User: The target is the sigma-70 family RNA polymerase sigma factor from Cytobacillus oceanisediminis, possibly one domain of it.

Target sequence: MESFEQVAAQYEPMIHQIIRSLSIYKNQEEYFQIALIRLWEAWNLFDHTQGKFLTFAYTIVKQKLIDELRKTRMQKNSTCHPE

Starting antibody Fv, numbered sequentially along each chain: VH: EVQLQESGPSLVKPSQTLSLTCSVTGDSVTSNLWSWIRKFPGNKLEYMGYITFSGTIYYHPSLKSRISITRDTSKNQYYLQLNSVTTEDTATYYCASMAGAVWGAGTTVTVSS VL: DIVLTQSPATLSVTPGDSVSLSCRASQSVNNILHWYQQKSHESPRLLIKYASTLSSGIPSRFSGSGSGTDFTLSINSVETEDFGMYFCQQGNDLPYTFGGGTKLEIK

Folding the sequences together gives this model.
């Protein structure tokens, strides 16, 4: 069973690529820690016999960081036009 | 393989501090995310907080002023302290791995004078 | 906080029946929705992870489906050992939250 340190080191380049792709220039360490937590949750629950962890992890980490960006960017404007 | 066991008092008086210990076997307390979850009478579950592999901590906002989660790597344990308890803190307290794959047996704590 | 609403609150069935339990989220939790079973005097047990993936050691009569806000736990041919509480839990946004539970009981 791989330790957290081994898993974090293995997938750190993926996390950095996601951060760059989302143009996250401020508070990068905060976003990196958020990504690490999501990655570790996935690692512990993923059935490693059922597919490639990289594809699964990329999707859920990227989605998490997108959601965090939306919360931060929308704090100036909390109003939407309801239908 | 991984086992969690809660220990601590079953009865605490209002205004006192509730202190619980989770003993971890089969894994290192620094190798995972470890959480505290409680179940109120009436089957309501609340995720109280966690401590990460690096020692970073999350607390539920409603508890943030009263809760402390810490660890002792030499004893392979992590801890819950909940200050200024009231009868509303009466619950069964569980330690769990963060993903909820492993839970302790639970310890029921009654807050009563 | 994301509210998870489980229905029905109680489901009375005879062993052999097939049942579905609902969990509805107040906003999208993507697929990060897990199901737990808790029998009397026991700790919760993880049944389904990420909406549809069966946890190790869980019988195949359990299955999960859904994404976003609407999720379902299905039990095909309920066995006597299946009676107890069922909780959904979202792990998408902090604070992580649980549904109020569905009690599965013998008719």
């Amino acid at each position: 069973m791989e330790s957290f340190e081994q898993v974090a080191a293995q997938y750190e380049p993926m996390i950095h690529q996601i951060i760059r792709s989302l143009s996250i220039y401020k508070n990068q360490e905060e976003y990196f820690q958020i990504a690490l937590i999501r990655l570790w949750e996935a690692w512990n629950l993923f059935d490693h016999t059922q597919g490639k962890f990289l594809t699964f992890a990329y999707t859920i980490v990227k989605q998490k960081l997108i959601d965090e960006l939306r919360k931060t960017r929308m704090q100036k404007n909390s109003t939407c036009h309801p239908e | 393989e991984v086992q969690l066991q809660e220990s601590g008092p079953s009865l605490v008086k209002p205004s006192q501090t509730l202190s619980l210990t989770c003993s971890v076997t089969g894994d290192s307390v620094t190798s995972n995310l470890w959480s505290w979850i409680r179940k109120f009478p009436g089957n309501k579950l609340e995720y109280m907080g966690y401590i990460t592999f690096s020692g970073t901590i999350y607390y539920h906002p409603s508890l943030k002023s009263r809760i402390s989660i810490t660890r002792d790597t030499s004893k392979n344990q992590y801890y819950l302290q909940l200050n200024s308890v009231t009868t509303e803190d009466t619950a069964t307290y569980y330690c769990a791995s963060m993903a909820g794959a492993v839970w302790g047996a639970g310890t029921t704590v009654t807050v009563s004078s | 906080d994301i509210v998870l609403t489980q229905s029905p609150a109680t489901l009375s069935v005879t062993p052999g029946d097939s049942v579905s339990l609902s969990c509805r989220a107040s906003q999208s939790v993507n697929n990060i929705l897990h199901w737990y079973q808790q029998k009397s005097h026991e700790s919760p047990r993880l049944l389904i992870k990420y909406a549809s993936t069966l946890s190790s050691g869980i019988p195949s009569r359990f299955s999960g489906s859904g994404s976003g806000t609407d999720f379902t736990l299905s039990i095909n041919s309920v066995e006597t050992e299946d009676f107890g509480m069922y909780f959904c839990q979202q792990g998408n946004d902090l604070p992580y939250t649980f549904g109020g539970g569905t009690k599965l009981e013998i008719k």

Model: All structures and binding outcomes here are computational estimates, and none has been measured.

User: Light Tyr96 in CDR-L3 hydrogen-bonds to target Glu41. If light p.Tyr96Leu were built, would it beat the starting design at binding?

Model: Probably not; it is predicted to fall far short. The mutant has no reliable modelled pose. Leucine cannot donate a hydrogen bond to the carboxylate, which suggests that this bond helps anchor the antibody.

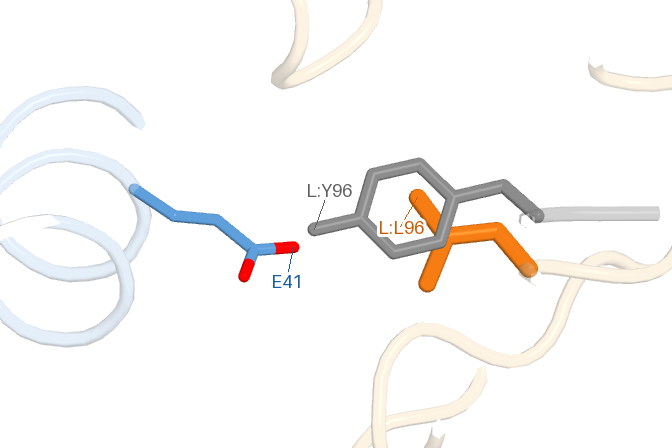
Light p.Tyr96Leu beside target Glu41, with the old side chain gray, the new one orange and target residues blue. These views use one predicted model apiece and draw its polar contacts as dashes; some don't hold up in repeat predictions, and the text doesn't count them.

User: Heavy Phe53 in CDR-H2 packs against target Phe4 and Trp40. Does heavy p.Phe53Tyr + light p.Tyr96Trp, which also replaces Glu41's partner, strengthen binding?

Model: No, predicted binding gets much weaker, and the complex cannot be placed with confidence. Losing the Tyr96 hydroxyl is a plausible cause, but the two effects cannot be separated.

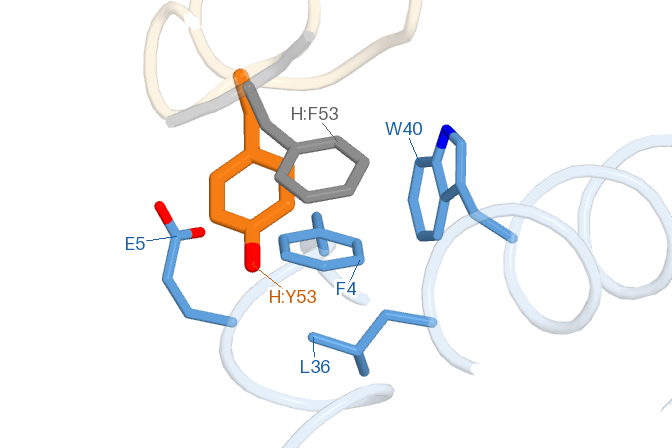
Heavy p.Phe53Tyr overlaid on the earlier pose, with target Phe4, Leu36 and Trp40.

User: Heavy Asn32 in CDR-H1 packs against and hydrogen-bonds to target Trp40, while heavy Ala99 in CDR-H3 rests on target Leu45. How would heavy p.Asn32Gly + heavy p.Ala99Val change engagement?

Model: Predicted engagement is about the same, so the starting sequence remains the working design. Gly32 only grazes Trp40, and Val99 only grazes target Glu41. Heavy Leu33 loses Trp40, while heavy Met98 gains target Asn44. The contacts do not explain why these losses cost so little.

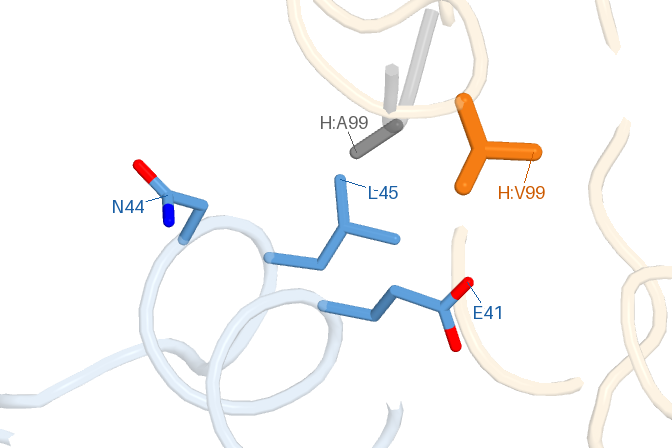
Heavy p.Ala99Val with target Glu41, Asn44 and Leu45.

User: Light Tyr50 in CDR-L2 lies against target Leu45 and Phe56, and light Tyr96 bonds to target Glu41. What is the net effect of light p.Tyr50Leu + light p.Tyr96His?

Model: A net loss in predicted binding. Leu50 keeps both hydrophobic contacts and light His34 gains Leu45, but His96 scarcely reaches Glu41. The shorter side chain at 96 is the likelier culprit, though it is not tested alone.

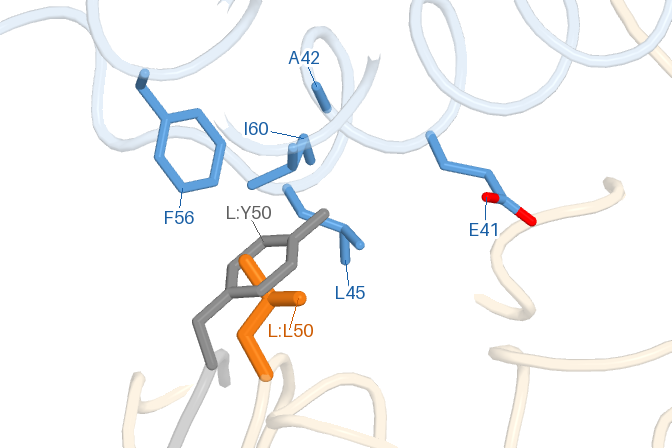
Light p.Tyr50Leu with target Ala42, Leu45, Phe56 and Ile60.

User: Back to heavy Ala99, which touches target Leu45. Does heavy p.Ala99Val alone reduce affinity?

Model: No, predicted affinity stays about level, and the mutation is not kept. Val99 packs against target Glu41 as well as Leu45, and light Asn30 gains a hydrogen bond to target Asp67. There seems to be room for valine, with little reward.

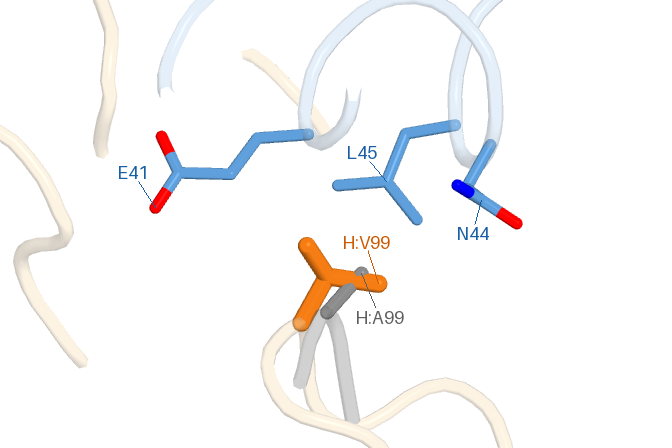
Heavy p.Ala99Val near target Glu41, Asn44 and Leu45.

User: In the working design, light Asn30 in CDR-L1 just brushes target Gln63 and Asp67. Would light p.Asn30Tyr bind better?

Model: Most likely, yes; predicted binding improves, and this becomes the working design. Tyr30 packs against both residues and hydrogen-bonds to Asp67. Light His34 also gains target Leu45, although light Asp93 now sits near the like charge of target Glu68. The longer aromatic side chain probably bridges a gap that asparagine leaves open.

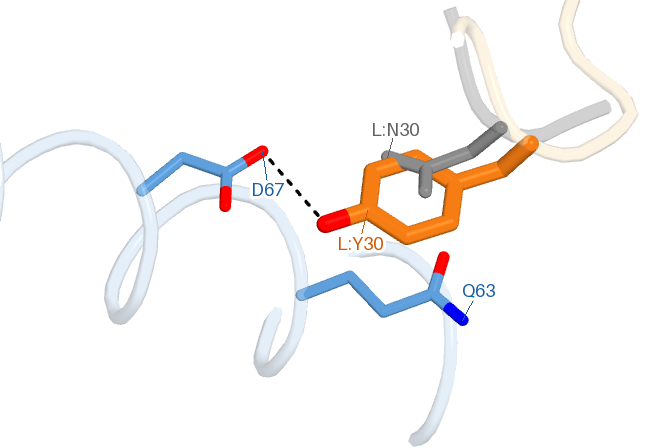
Light p.Asn30Tyr with target Gln63 and Asp67.

User: Heavy Asn32 still packs against and bonds to target Trp40. Does heavy p.Asn32Gly alone strengthen binding?

Model: No, predicted binding stays about the same, so Asn32 stays. Gly32 hardly touches Trp40, and light His34 loses target Leu45. Heavy Met98 trades target Glu41 for Trp40 and Asn44, which may compensate for the missing side chain.

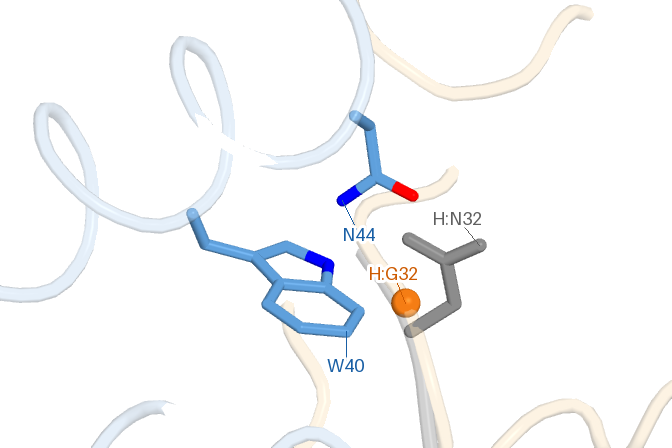
Heavy p.Asn32Gly with target Trp40 and Asn44.

User: Light Tyr30 packs against target Gln63 and Asp67 and bonds to the latter. How would light p.Tyr30His change engagement?

Model: It leaves predicted engagement essentially unchanged, and Tyr30 is retained. His30 keeps the Gln63 packing and the Asp67 hydrogen bond, though packing on Asp67 fades and light His34 loses target Leu45. A ring that can donate a hydrogen bond appears to be enough.

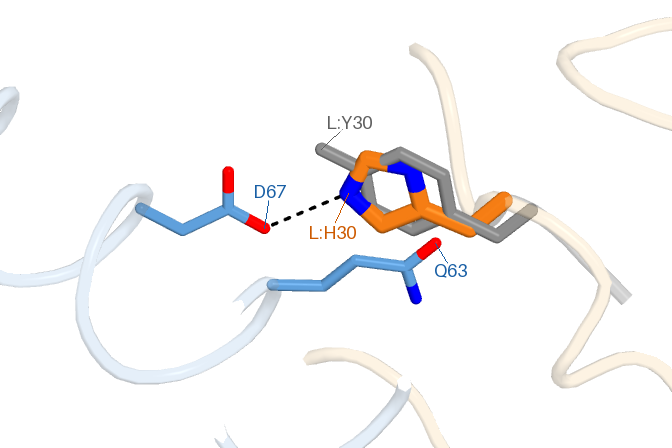
Light p.Tyr30His with target Gln63 and Asp67.

User: Light Tyr50 now packs against target Leu45, Phe56 and Ile60 and bonds to the backbone of target Ala42. Light Asp93 in CDR-L3 forms salt bridges with target Lys64 and Lys71, close to Glu68. What is the net effect of light p.Tyr50Leu + light p.Asp93Tyr?

Model: A large predicted loss, with no dependable pose. Leucine cannot make the side-chain hydrogen bond, and tyrosine removes the charge that pairs with the lysines. The earlier Leu50 mutant still docks, which points toward Asp93 without proving it responsible.

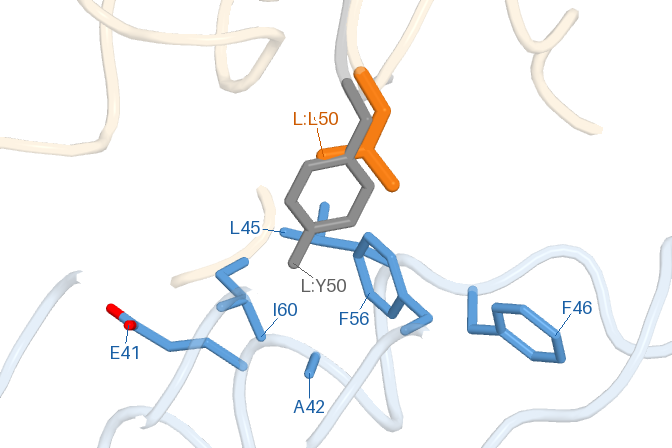
Light p.Tyr50Leu with target Ala42, Leu45, Phe56 and Ile60.

User: Heavy Tyr50 in CDR-H2 packs against target Ile37, and light Tyr96 bonds to target Glu41. Does heavy p.Tyr50Trp + light p.Tyr96His reduce affinity?

Model: Yes, predicted affinity drops sharply. Trp50 keeps Ile37 and heavy Phe53 gains target Glu5, but His96 again makes only faint contact with Glu41. Every mutant that replaces Tyr96 has fared worse, consistent with a need for its reach and hydroxyl, though tryptophan's bulk may add to this loss.

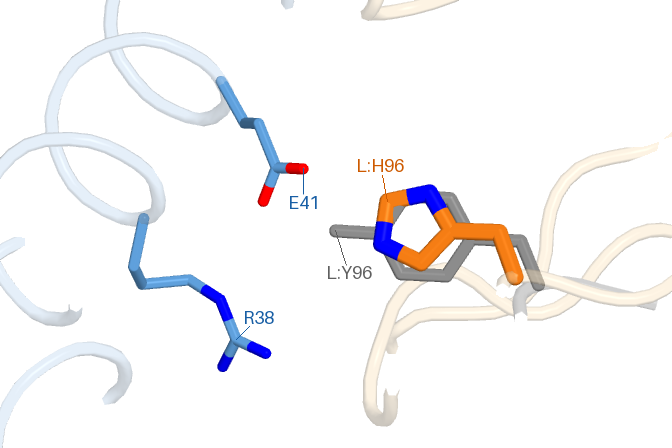
Light p.Tyr96His with target Arg38 and Glu41.

User: Heavy Ala99 still rests on target Leu45. If heavy p.Ala99Phe were built, would it beat the working design?

Model: Probably not; it is expected to bind more weakly. Phe99 packs against target Glu41 instead of Leu45. Heavy Met98 gains target Asn44, but heavy Leu33 loses target Trp40 and light His34 loses Leu45. The ring may be too large for a space that accepts alanine or valine.

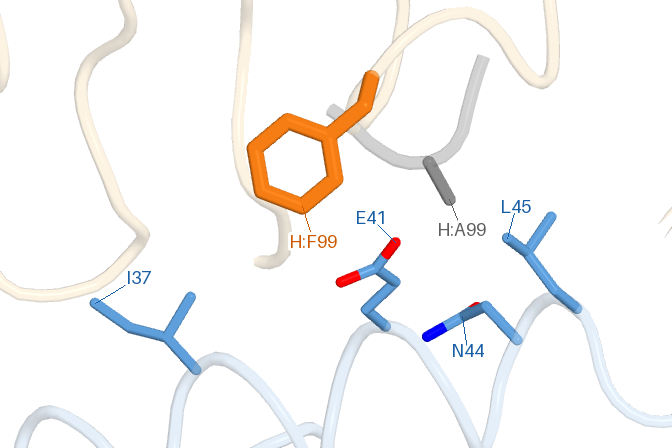
Heavy p.Ala99Phe with target Ile37, Glu41, Asn44 and Leu45.

User: Heavy Ser31 in CDR-H1 skims target Phe4 and Trp40, and heavy Met98 in CDR-H3 packs against target Ile37 and Glu41. Does heavy p.Ser31Trp + heavy p.Met98Tyr strengthen binding?

Model: No, modelled binding gets weaker. Trp31 only skims Trp40 despite its size, while Tyr98 keeps Glu41 and swaps Ile37 for target Leu45. Flexible methionine may fit this helix better than a rigid ring, but either mutation could be responsible.

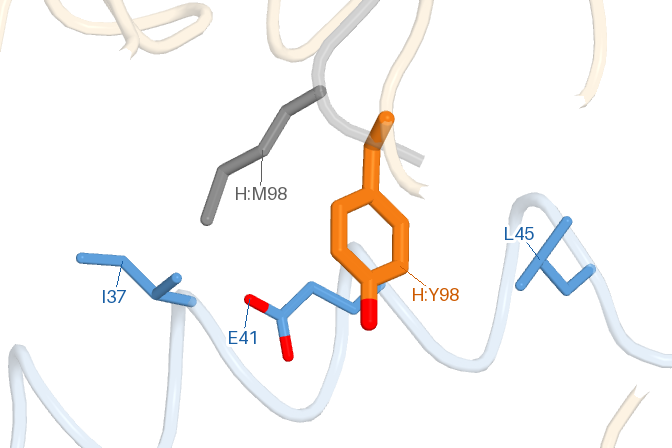
Heavy p.Met98Tyr with target Ile37, Glu41 and Leu45.

User: Light Thr53 in CDR-L2 lightly touches target Asp47 and Gln50, and heavy Ala99 contacts target Leu45. How would heavy p.Ala99Val + light p.Thr53Ser change engagement?

Model: It strengthens predicted engagement, and both mutations enter the working design. Val99 packs against target Glu41 and Leu45, while Ser53 merely brushes Asp47. Valine alone is neutral in the starting design, so the gain may depend on serine, on light Tyr30 or on the combination. The contacts do not settle it.

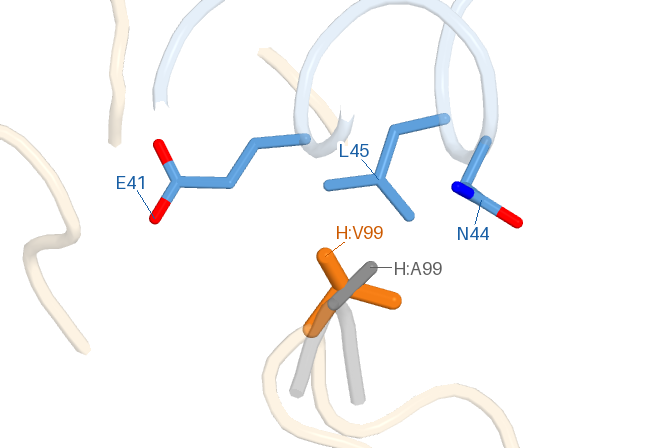
Heavy p.Ala99Val alongside target Glu41, Asn44 and Leu45.

User: Heavy Leu33 in CDR-H1 now packs against target Ile37 and Trp40, and light Tyr30 contacts target Gln63 and bonds to Asp67. What is the net effect of heavy p.Leu33Arg + light p.Tyr30His?

Model: A steep loss in predicted binding, and no trustworthy pose emerges. His30 alone is tolerated in an earlier design, so arginine is the likelier cause. It would bring a long, charged side chain onto a hydrophobic patch near target Arg38.

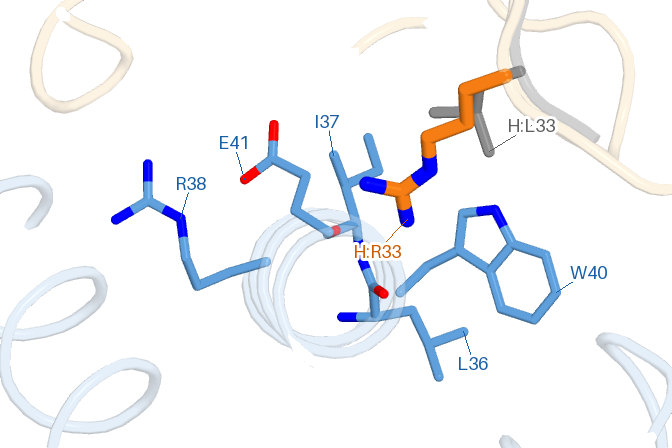
Heavy p.Leu33Arg overlaid on the earlier pose, with target Ile37, Arg38 and Trp40.

User: Heavy Leu33 lies on target Ile37 and Trp40, while heavy Ala101 in CDR-H3 has no steady target contact. Does heavy p.Leu33Ile + heavy p.Ala101Leu reduce affinity?

Model: No, predicted affinity rises, and both are kept. Ile33 preserves both contacts, and Leu101 reaches target Leu45, which heavy Val99 gives up. Heavy Ser54 also gains a hydrogen bond to target Gln33. Better hydrophobic fit is a plausible reason, but neither mutation can be credited individually.

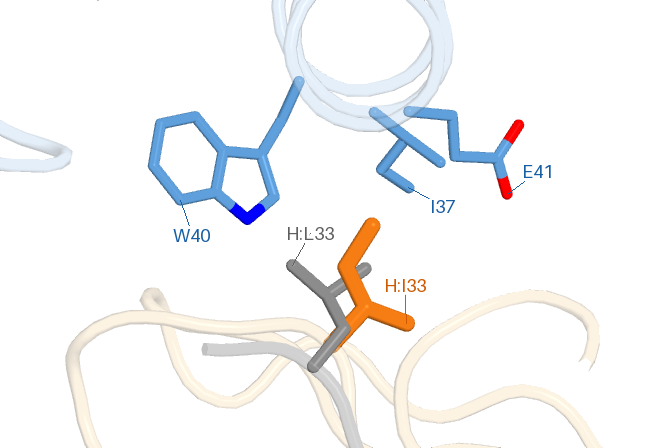
Heavy p.Leu33Ile with target Ile37, Trp40 and Glu41.

User: Which design is best overall?

Model: The one carrying heavy p.Leu33Ile + heavy p.Ala99Val + heavy p.Ala101Leu + light p.Asn30Tyr + light p.Thr53Ser. It is predicted to bind far better than the start, with a confidently modelled interface.

Its sequence is: VH: EVQLQESGPSLVKPSQTLSLTCSVTGDSVTSNIWSWIRKFPGNKLEYMGYITFSGTIYYHPSLKSRISITRDTSKNQYYLQLNSVTTEDTATYYCASMVGLVWGAGTTVTVSS VL: DIVLTQSPATLSVTPGDSVSLSCRASQSVYNILHWYQQKSHESPRLLIKYASSLSSGIPSRFSGSGSGTDFTLSINSVETEDFGMYFCQQGNDLPYTFGGGTKLEIK

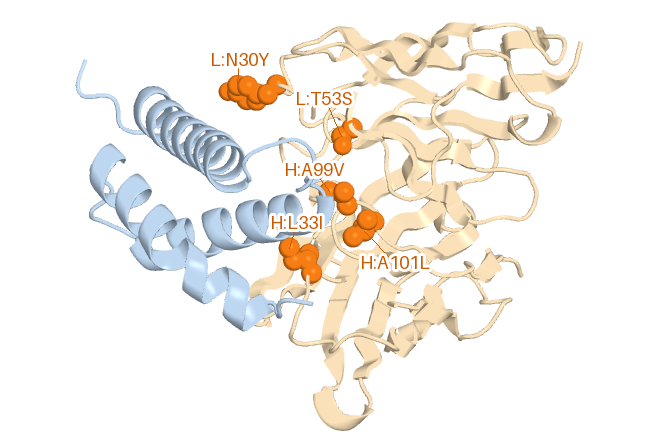
The final complex, with the target pale blue, the antibody pale orange and side chains that differ from the start as orange spheres.

User: What does this target want from a binder?

Model: The predictions favor hydrophobic cover for two patches. Target Phe4, Leu36, Ile37 and Trp40 meet heavy Ile33, Tyr50, Phe53 and Met98. Target Leu45, Phe56 and Ile60 meet light Tyr50, helped by heavy Leu101 and light Ile32.

They also favor matched polar partners: tyrosine at light 96 for target Glu41, tyrosine or histidine at light 30 for target Asp67, and probably aspartate at light 93 for target Lys64 and Lys71. The backbone of light Gly91 and Asn92 bonds to target Arg38. Heavy 32 tolerates glycine, while heavy 99 suits a small side chain.

The predictions argue against replacing light Tyr96 or putting phenylalanine at heavy 99. Less certainly, since the evidence comes from paired mutations, they disfavor a charge at heavy 33, losing the charge at light 93, and large rings at heavy 31 and 98 together.